# A nanobody against a bacterial DUF721 protein

Let's begin with the surface our nanobody covers on its target, a bacterial DUF721 domain-containing protein. It is a patch of helices and loops, with hydrophobic side chains lying among acidic ones.

Here is the target: MKTLSNLLARYAHIQAPNATLKKAFIKAVEDVIEITLTTQDLDISKKTVRIKAPSVVKNEIRINQQEILKNVSEELKDSNILTAVF

And here is the starting nanobody: QVQLVESGGGLVQPGGSLRLSCAASGFTFSDYSMNWYRQVPGQGLEWVTSISYSGRAFYADSVKGRFTVSRDNPKSTVSLQMNSLKPEDTGVYYCMALNRETPHDLHWGQGTQVTVSS

The predicted pose of the binder on its target:
């Protein structure tokens, strides 16, 4: 027997990969440079994250990009999950 | 209304020291990361140092060991102690406040000139 809750859970599962990746990236940025982004600040496509923030915020992320991406890879146990940040 | 006012710039010989200060008003200072940027002649803005809302300091490689950033939350000020100054440190130094929870909410000061020359 299917309920509305079960259908919504399946729908959420289909969309989970980008949400999980966004959460890991947000946490990594907060841990490394202590800036809190939201999911609306990020757009992820083809292993690329694009940041919708002022250029100085993007520059601080870029300066610390290696450590941020390392933390994302460790959290998700996937060393090739993201390859570029803009 | 938000205001950031830098001071302490000037002319100094190579190897000398300067201490910059940035006085902030019009916002809850303790919620903000405070940042120093510089405009070097012929180059864009360059990040120099940041100090987070919790007091954790970050430095560009070019200034590590020579510059020290600090903040005084009760006085709403951030300071930059610059030692062992080099001619390449010449530029206009800007204080910038960045709200850690809303990183689209940022404010810039007017800048203070630092000139390192014989």
């Amino acid at each position: 027997m299917k309920t509305l809750s079960n259908l919504l859970a399946r729908y959420a599962h289909i969309q989970a990969p980008n949400a999980t990746l966004k959460k890991a990236f947000i946490k990594a940025v907060e841990d490394v440079i202590e800036i809190t982004l939201t999911t609306q600040d990020l757009d992820i496509s083809k292993k690329t994250v694009r940041i919708k923030a002022p250029s100085v915020v993007k520059n601080e992320i870029r300066i610390n990009q290696q450590e941020i991406l390392k933390n994302v890879s460790e959290e998700l146990k996937d060393s090739n999950i993201l390859t570029a940040v803009f | 209304q938000v205001q950031l006012v830098e001071s302490g710039g000037g002319l100094v010989q190579p190897g000398g020291s300067l201490r910059l200060s940035c006085a902030a008003s019009g916002f809850t200072f303790s919620d903000y990361s405070m940042n120093w940027y510089r405009q070097v002649p012929g180059q864009g803005l360059e990040w120099v140092t940041s100090i987070s809302y919790s007091g954790r300091a970050f430095y560009a490689d070019s200034v590590k060991g020579r510059f020290t950033v600090s903040r005084d939350n009760p006085k709403s000020t951030v300071s930059l102690q610059m030692n062992s100054l080099k001619p390449e440190d010449t530029g206009v130094y800007y204080c910038m406040a960045l709200n850690r929870e809303t990183p689209h909410d940022l404010h810039w000061g007017q800048g203070t000139q630092v000139t390192v020359s014989s």

Residues are numbered sequentially along each chain, not by an antibody scheme. At the outset, the binder's CDR2 meets target D31, V32 and E34. CDR3 lies over target I35, T36 and the stretch from K52 to V57, while the framework touches target V56, E60 and I63.

Every structure and every effect on binding you will see is computed, not measured. Each candidate is built from the best design so far, the parent, and compared with it. Replacements are always in the binder.

## CDR2 and the acidic patch

Following our first replacements, R56->T/F58->Y/E101->R, the complex is predicted to be less stable. In the parent, binder R56 forms a salt bridge with target E34 and a hydrogen bond to the backbone of target D31, while F58 rests on target V32. Threonine lacks arginine's reach and charge, which may matter, but the candidate has no reliable pose to inspect.

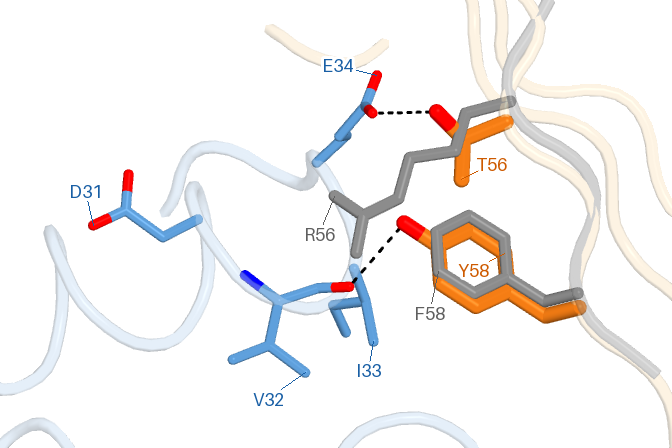
Binder F58->Y/R56->T beside target D31 through E34, with old side chains gray, new ones orange and target residues blue. In every panel, a dashed line is a polar contact in that particular model; only those that persist from model to model count as bonds in the text.

Next the binder is altered by R56->K/L106->A, and its predicted grip loosens. Lysine keeps the charge but offers fewer hydrogen bonds, and alanine shortens the side chain covering target P54. Either could hurt; the modelled pose is too uncertain to say.

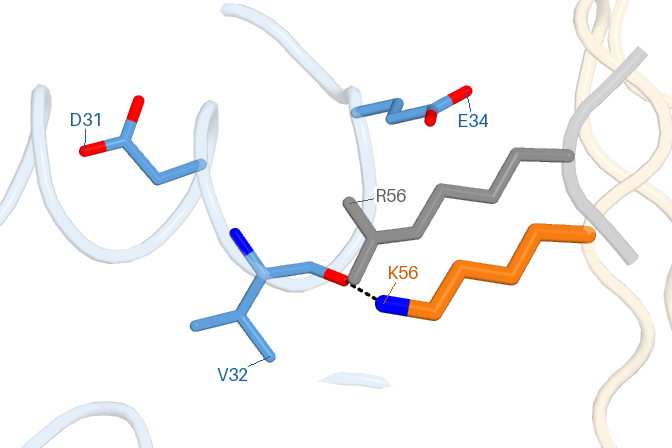
Binder R56->K near target D31, V32 and E34.

Introduced into the parent, S52->N/F58->L/E101->D produces a predicted loss in binding. Binder S52 had hydrogen-bonded to target E34, F58 had covered target V32, and E101 had only grazed target T36. Again we cannot place the candidate with confidence.

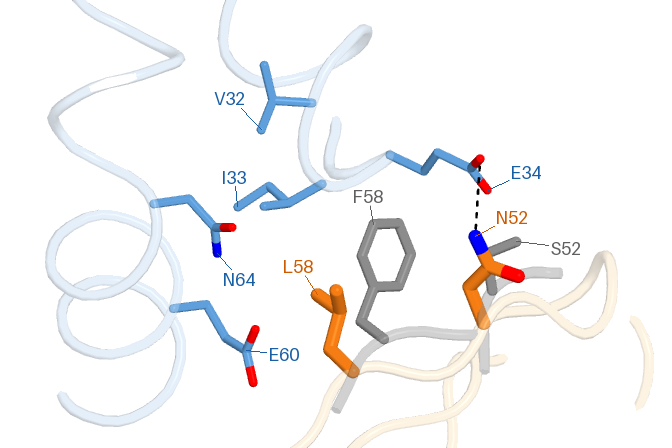
Binder F58->L/S52->N with target V32, I33, E34, E60 and N64.

Variant S54->Y/R100->N behaves in the models as a compromised binder, also without a dependable pose. Tyrosine may be too bulky where the small binder S54 hydrogen-bonds to target E34. The effect on the backbone bond between binder position 100 and target T36 is unknown.

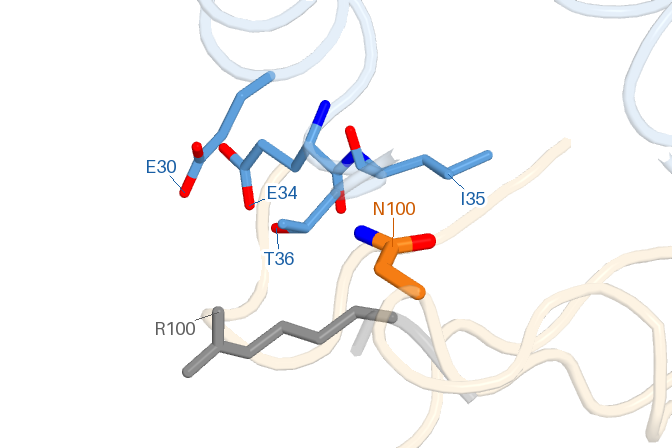
Binder R100->N, laid onto the parent's pose, near target E30, E34, I35 and T36.

The S52->K/L98->I variant shows improved predicted binding. Where serine bonded to target E34, the longer lysine lies along target I33 and E34, hydrogen-bonds to the I33 backbone and forms a salt bridge with target E60. Meanwhile binder I98 only brushes target V57, whereas leucine packed against both I35 and V57. Binder F58 and P103 each lose a contact too. The lysine is the likelier source of the gain, and both replacements enter the new parent.

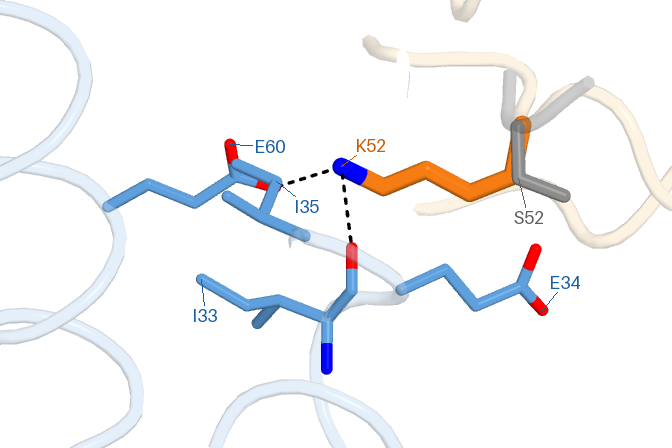
Binder S52->K among target I33, E34, I35 and E60.

D31->T/K52->R/E101->R is a predicted loss for binding. Arginine reproduces the lysine's contacts, binder position 31 has no steady partner before or after, and position 101 still just grazes target T36. Binder R56 loses its bond to the backbone of target D31, but S50 gains one to target E60, so the contacts give no clear explanation.

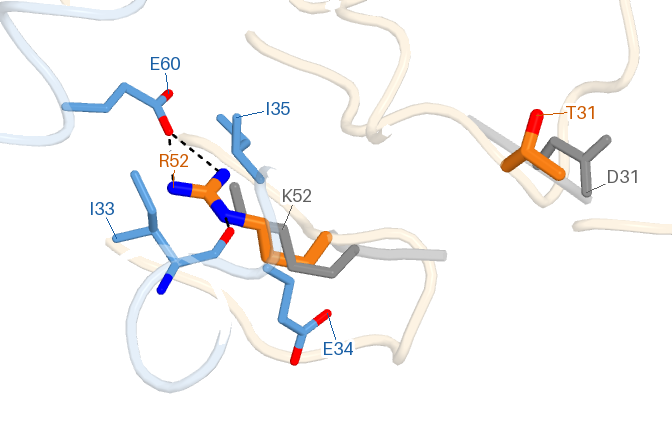
Binder K52->R/D31->T with target I33, E34, I35 and E60.

## CDR3 and the surface around target P54

Following P103->I/L106->V, the modelled complex is about equally stable. Binder position 103 trades target I35 for V57, valine covers target P54 and V56 as leucine did, and binder F58 picks up target I33. This looks like an even exchange of hydrophobic contacts, and the parent stays.

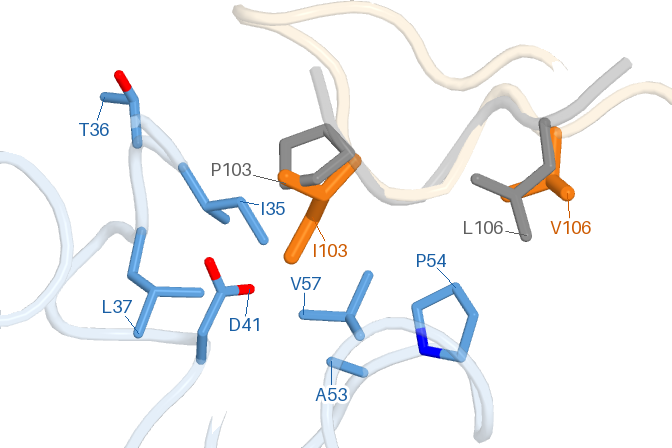
Binder P103->I/L106->V over target I35, T36, L37, D41, A53, P54 and V57.

Now we alter the binder by S54->G/L106->F, and its predicted grip is greatly loosened, with no trustworthy pose. Glycine removes the hydroxyl that bonded to target E34, and phenylalanine may crowd target P54 and V56. We cannot separate the two effects.

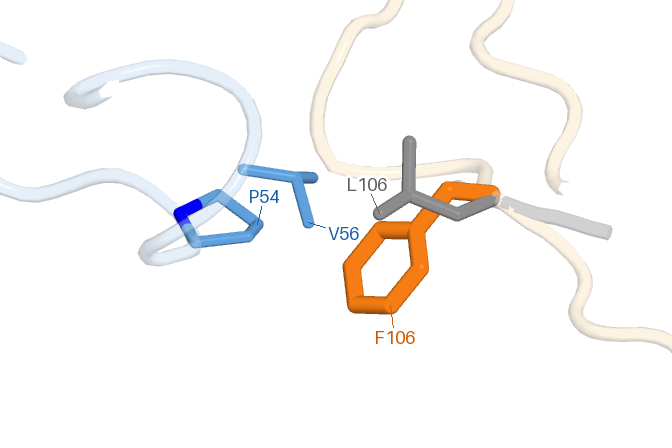
Binder L106->F next to target P54 and V56.

Introduced into the parent, P103->I/L106->I produces a predicted gain in binding. Binder position 103 moves from target I35 onto A53 and P54, and I106 keeps P54 while leaving V56. Binder F58 regains target V32, although K52 stops packing against target I33 and the hydrogen bonds to target T36 and D41 disappear.

Compare the earlier candidate with valine at 106: the only difference is one methylene group, which perhaps helps the two side chains fit around the target's proline. Both isoleucines are carried forward.

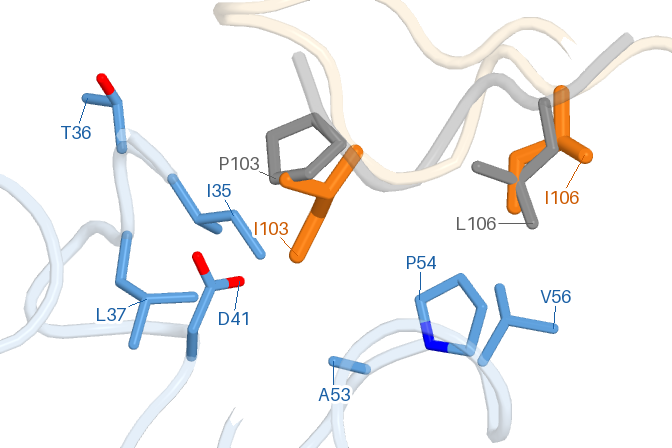
Binder P103->I/L106->I over target I35, T36, L37, D41, A53, P54 and V56.

## Around target E34

Variant K52->W/S54->K is predicted to be a severely compromised binder. Tryptophan cannot make the lysine's salt bridge with target E60, and the serine that bonded to target E34 is gone too. A positive charge at binder position 54 does not appear to compensate, though the pose is uncertain.

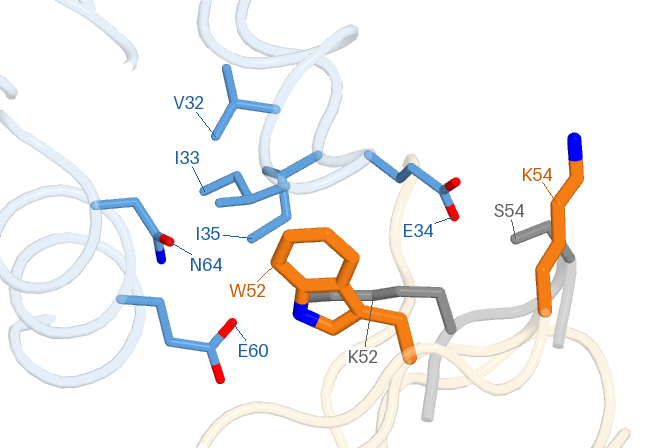
Binder K52->W/S54->K near target V32 through I35, E60 and N64.

The S33->N variant shows improved binding in the prediction. This CDR1 serine had no lasting contact, but the longer asparagine hydrogen-bonds to the backbone of target E34. Binder K52 settles back against target I33 and the backbone bond to target T36 returns, while binder F58 leaves target V32. Here one replacement earns the credit, and N33 joins the parent.

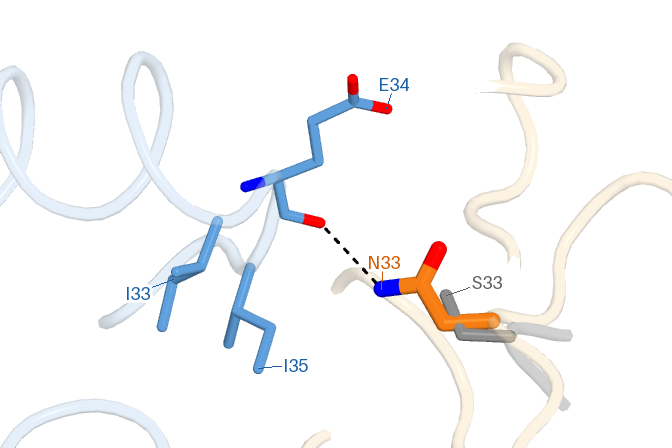
Binder S33->N beside target I33, E34 and I35.

K52->R/R56->N is a large predicted loss for binding. Arginine at 52 again matches the lysine's contacts, and binder S50 again bonds to target E60. Asparagine at 56, however, exchanges arginine's bonds to the backbone of target D31 and V32 for one to E34. Losing that anchor is a plausible cause, but arginine at 52 may contribute, since both candidates carrying it fall behind.

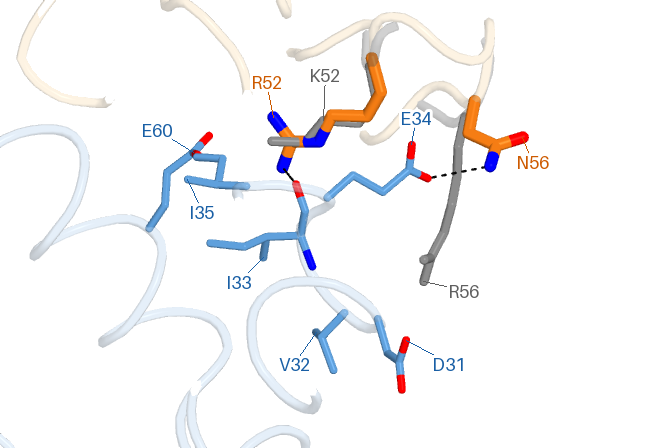
Binder K52->R/R56->N with target D31 through I35 and E60.

## Where CDR3 and CDR2 meet the target's loops

Following I98->L/R100->F/H104->Y, the complex is predicted to be more stable. Restoring leucine turns a faint touch on target V57 into packing against I35 and V57. Binder F100 keeps arginine's backbone bond to target T36. Where histidine touched target P54, Y104 covers A53 as well and hydrogen-bonds to the backbone of the target's own K52. Fuller hydrophobic coverage may explain the gain, and all three replacements go forward.

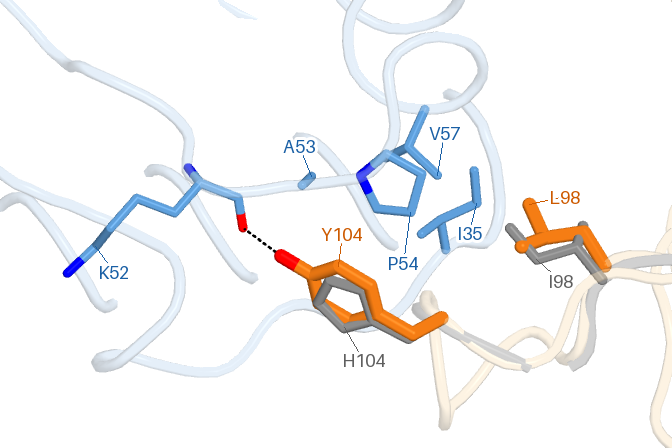
Binder H104->Y/I98->L with target I35, K52, A53, P54 and V57.

The binder is then altered by Y53->S/L98->A/F100->P, which sharply weakens its predicted grip. All three positions lose steady contact: 53 with target E34, 98 with I35 and V57, and 100 with T36. Alanine is probably too short, and proline has no backbone NH to donate. Binder R56 also loses its salt bridge to target E34.

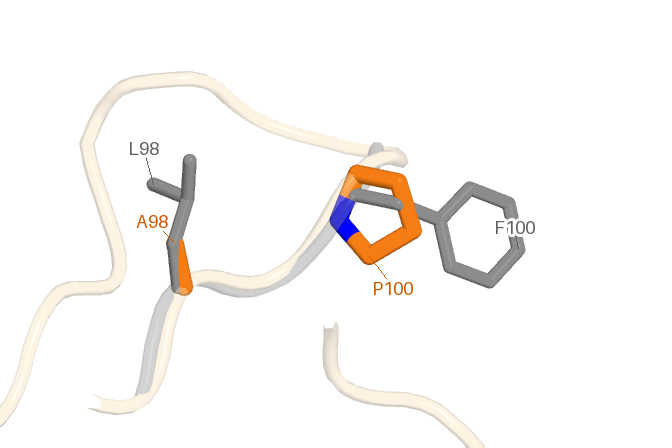
Binder F100->P/L98->A, with the parent laid onto the new pose and no target residue close enough to draw.

Introduced into the parent, Y104->H/I106->L produces no net change in predicted binding. Histidine drops the bond to the backbone of target K52 but still covers A53 and P54, and leucine retains P54. That hydrogen bond seems dispensable, at least in this pairing. We keep the parent.

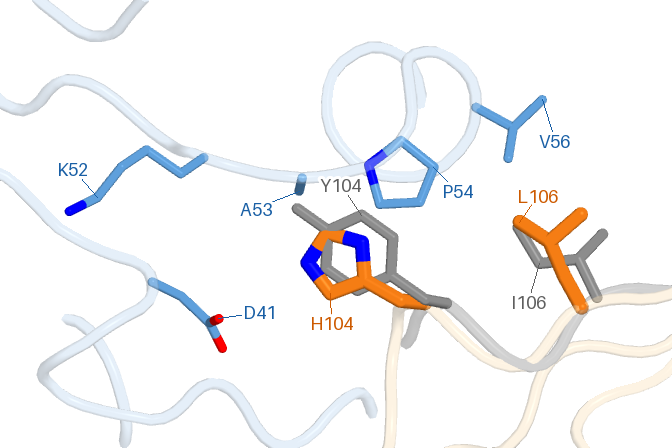
Binder Y104->H/I106->L near target D41, K52, A53, P54 and V56.

Variant Y53->A behaves in the models much like the parent, which stays in place. The ring's contact with target E34 vanishes at little apparent cost. That suggests the large loss with the earlier triple replacement came mainly from binder positions 98 and 100.

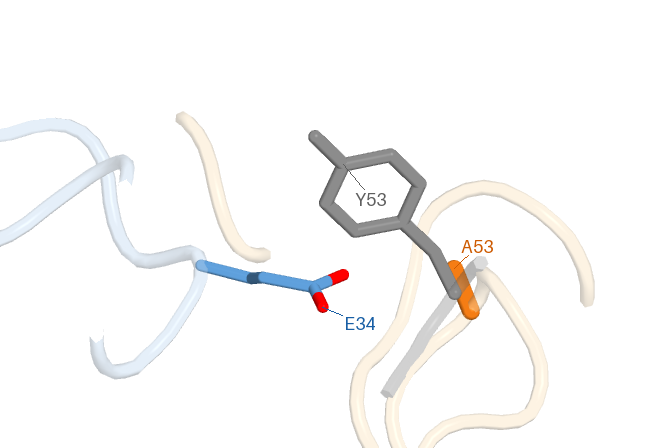
Binder Y53->A beside target E34.

The K52->T variant shows greatly reduced predicted binding and no reliable pose. Threonine is short and uncharged, so it presumably cannot lie along target I33 and E34 and bridge to E60. This single replacement shows how much the modelled interface now depends on that lysine.

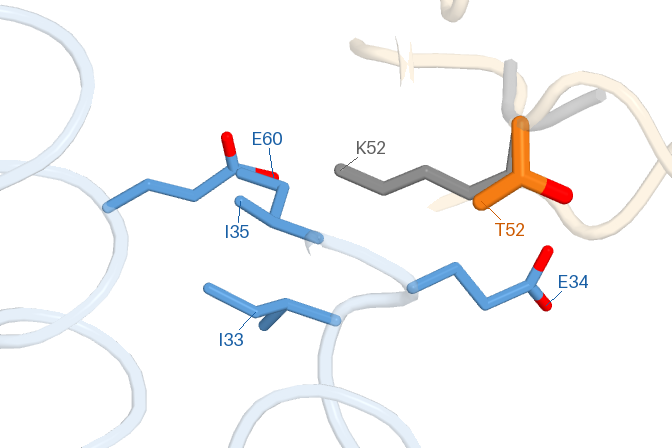
Binder K52->T, laid onto the parent's pose, with target I33, E34, I35 and E60.

F100->L is a large predicted loss for binding. Yet the backbone bond to target T36 survives, so the contacts do not explain the result. The side chain may influence the shape of CDR3, but that is conjecture.

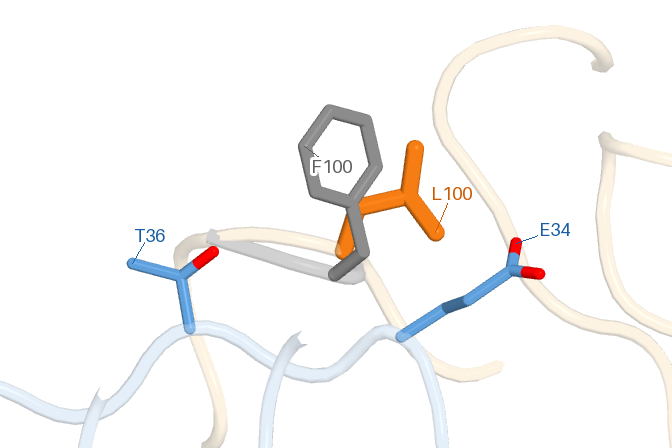
Binder F100->L near target E34 and T36.

## The whole interface

Our best design is the parent that emerged from I98->L/R100->F/H104->Y. Relative to the start it carries S33->N/S52->K/R100->F/P103->I/H104->Y/L106->I. It is predicted to bind far better, and its interface is modelled with confidence.

Its sequence is: QVQLVESGGGLVQPGGSLRLSCAASGFTFSDYNMNWYRQVPGQGLEWVTSIKYSGRAFYADSVKGRFTVSRDNPKSTVSLQMNSLKPEDTGVYYCMALNFETIYDIHWGQGTQVTVSS

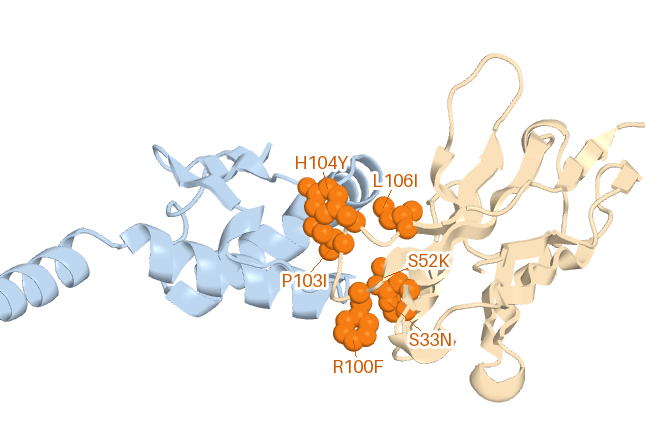
The final complex, with the target pale blue, the binder pale orange and side chains that differ from the start as orange spheres.

So what does this target want? On the acidic side, the predictions favor long, positive side chains that also bond to exposed backbone: binder K52 reaching target I33 and E60, and R56 reaching target D31, V32 and E34. Small polar residues complete the hold on target E34, with binder N33 on its backbone and S54 alongside.

On the hydrophobic side, they favor binder L98 against target I35 and V57, and I103 and I106 around target P54, while framework Y37, W47 and W108, along with CDR3's M96, cover target V56 and I63. Binder position 100 pairs with the backbone of target T36, and phenylalanine does much better there than leucine. Position 53 can spare its ring, and 104 appears to accept tyrosine or histidine.

The predictions argue against giving up K52 or F100. More tentatively, because these replacements came in combination, they argue against changing S54 or R56, shrinking L98, or putting alanine or phenylalanine at 106.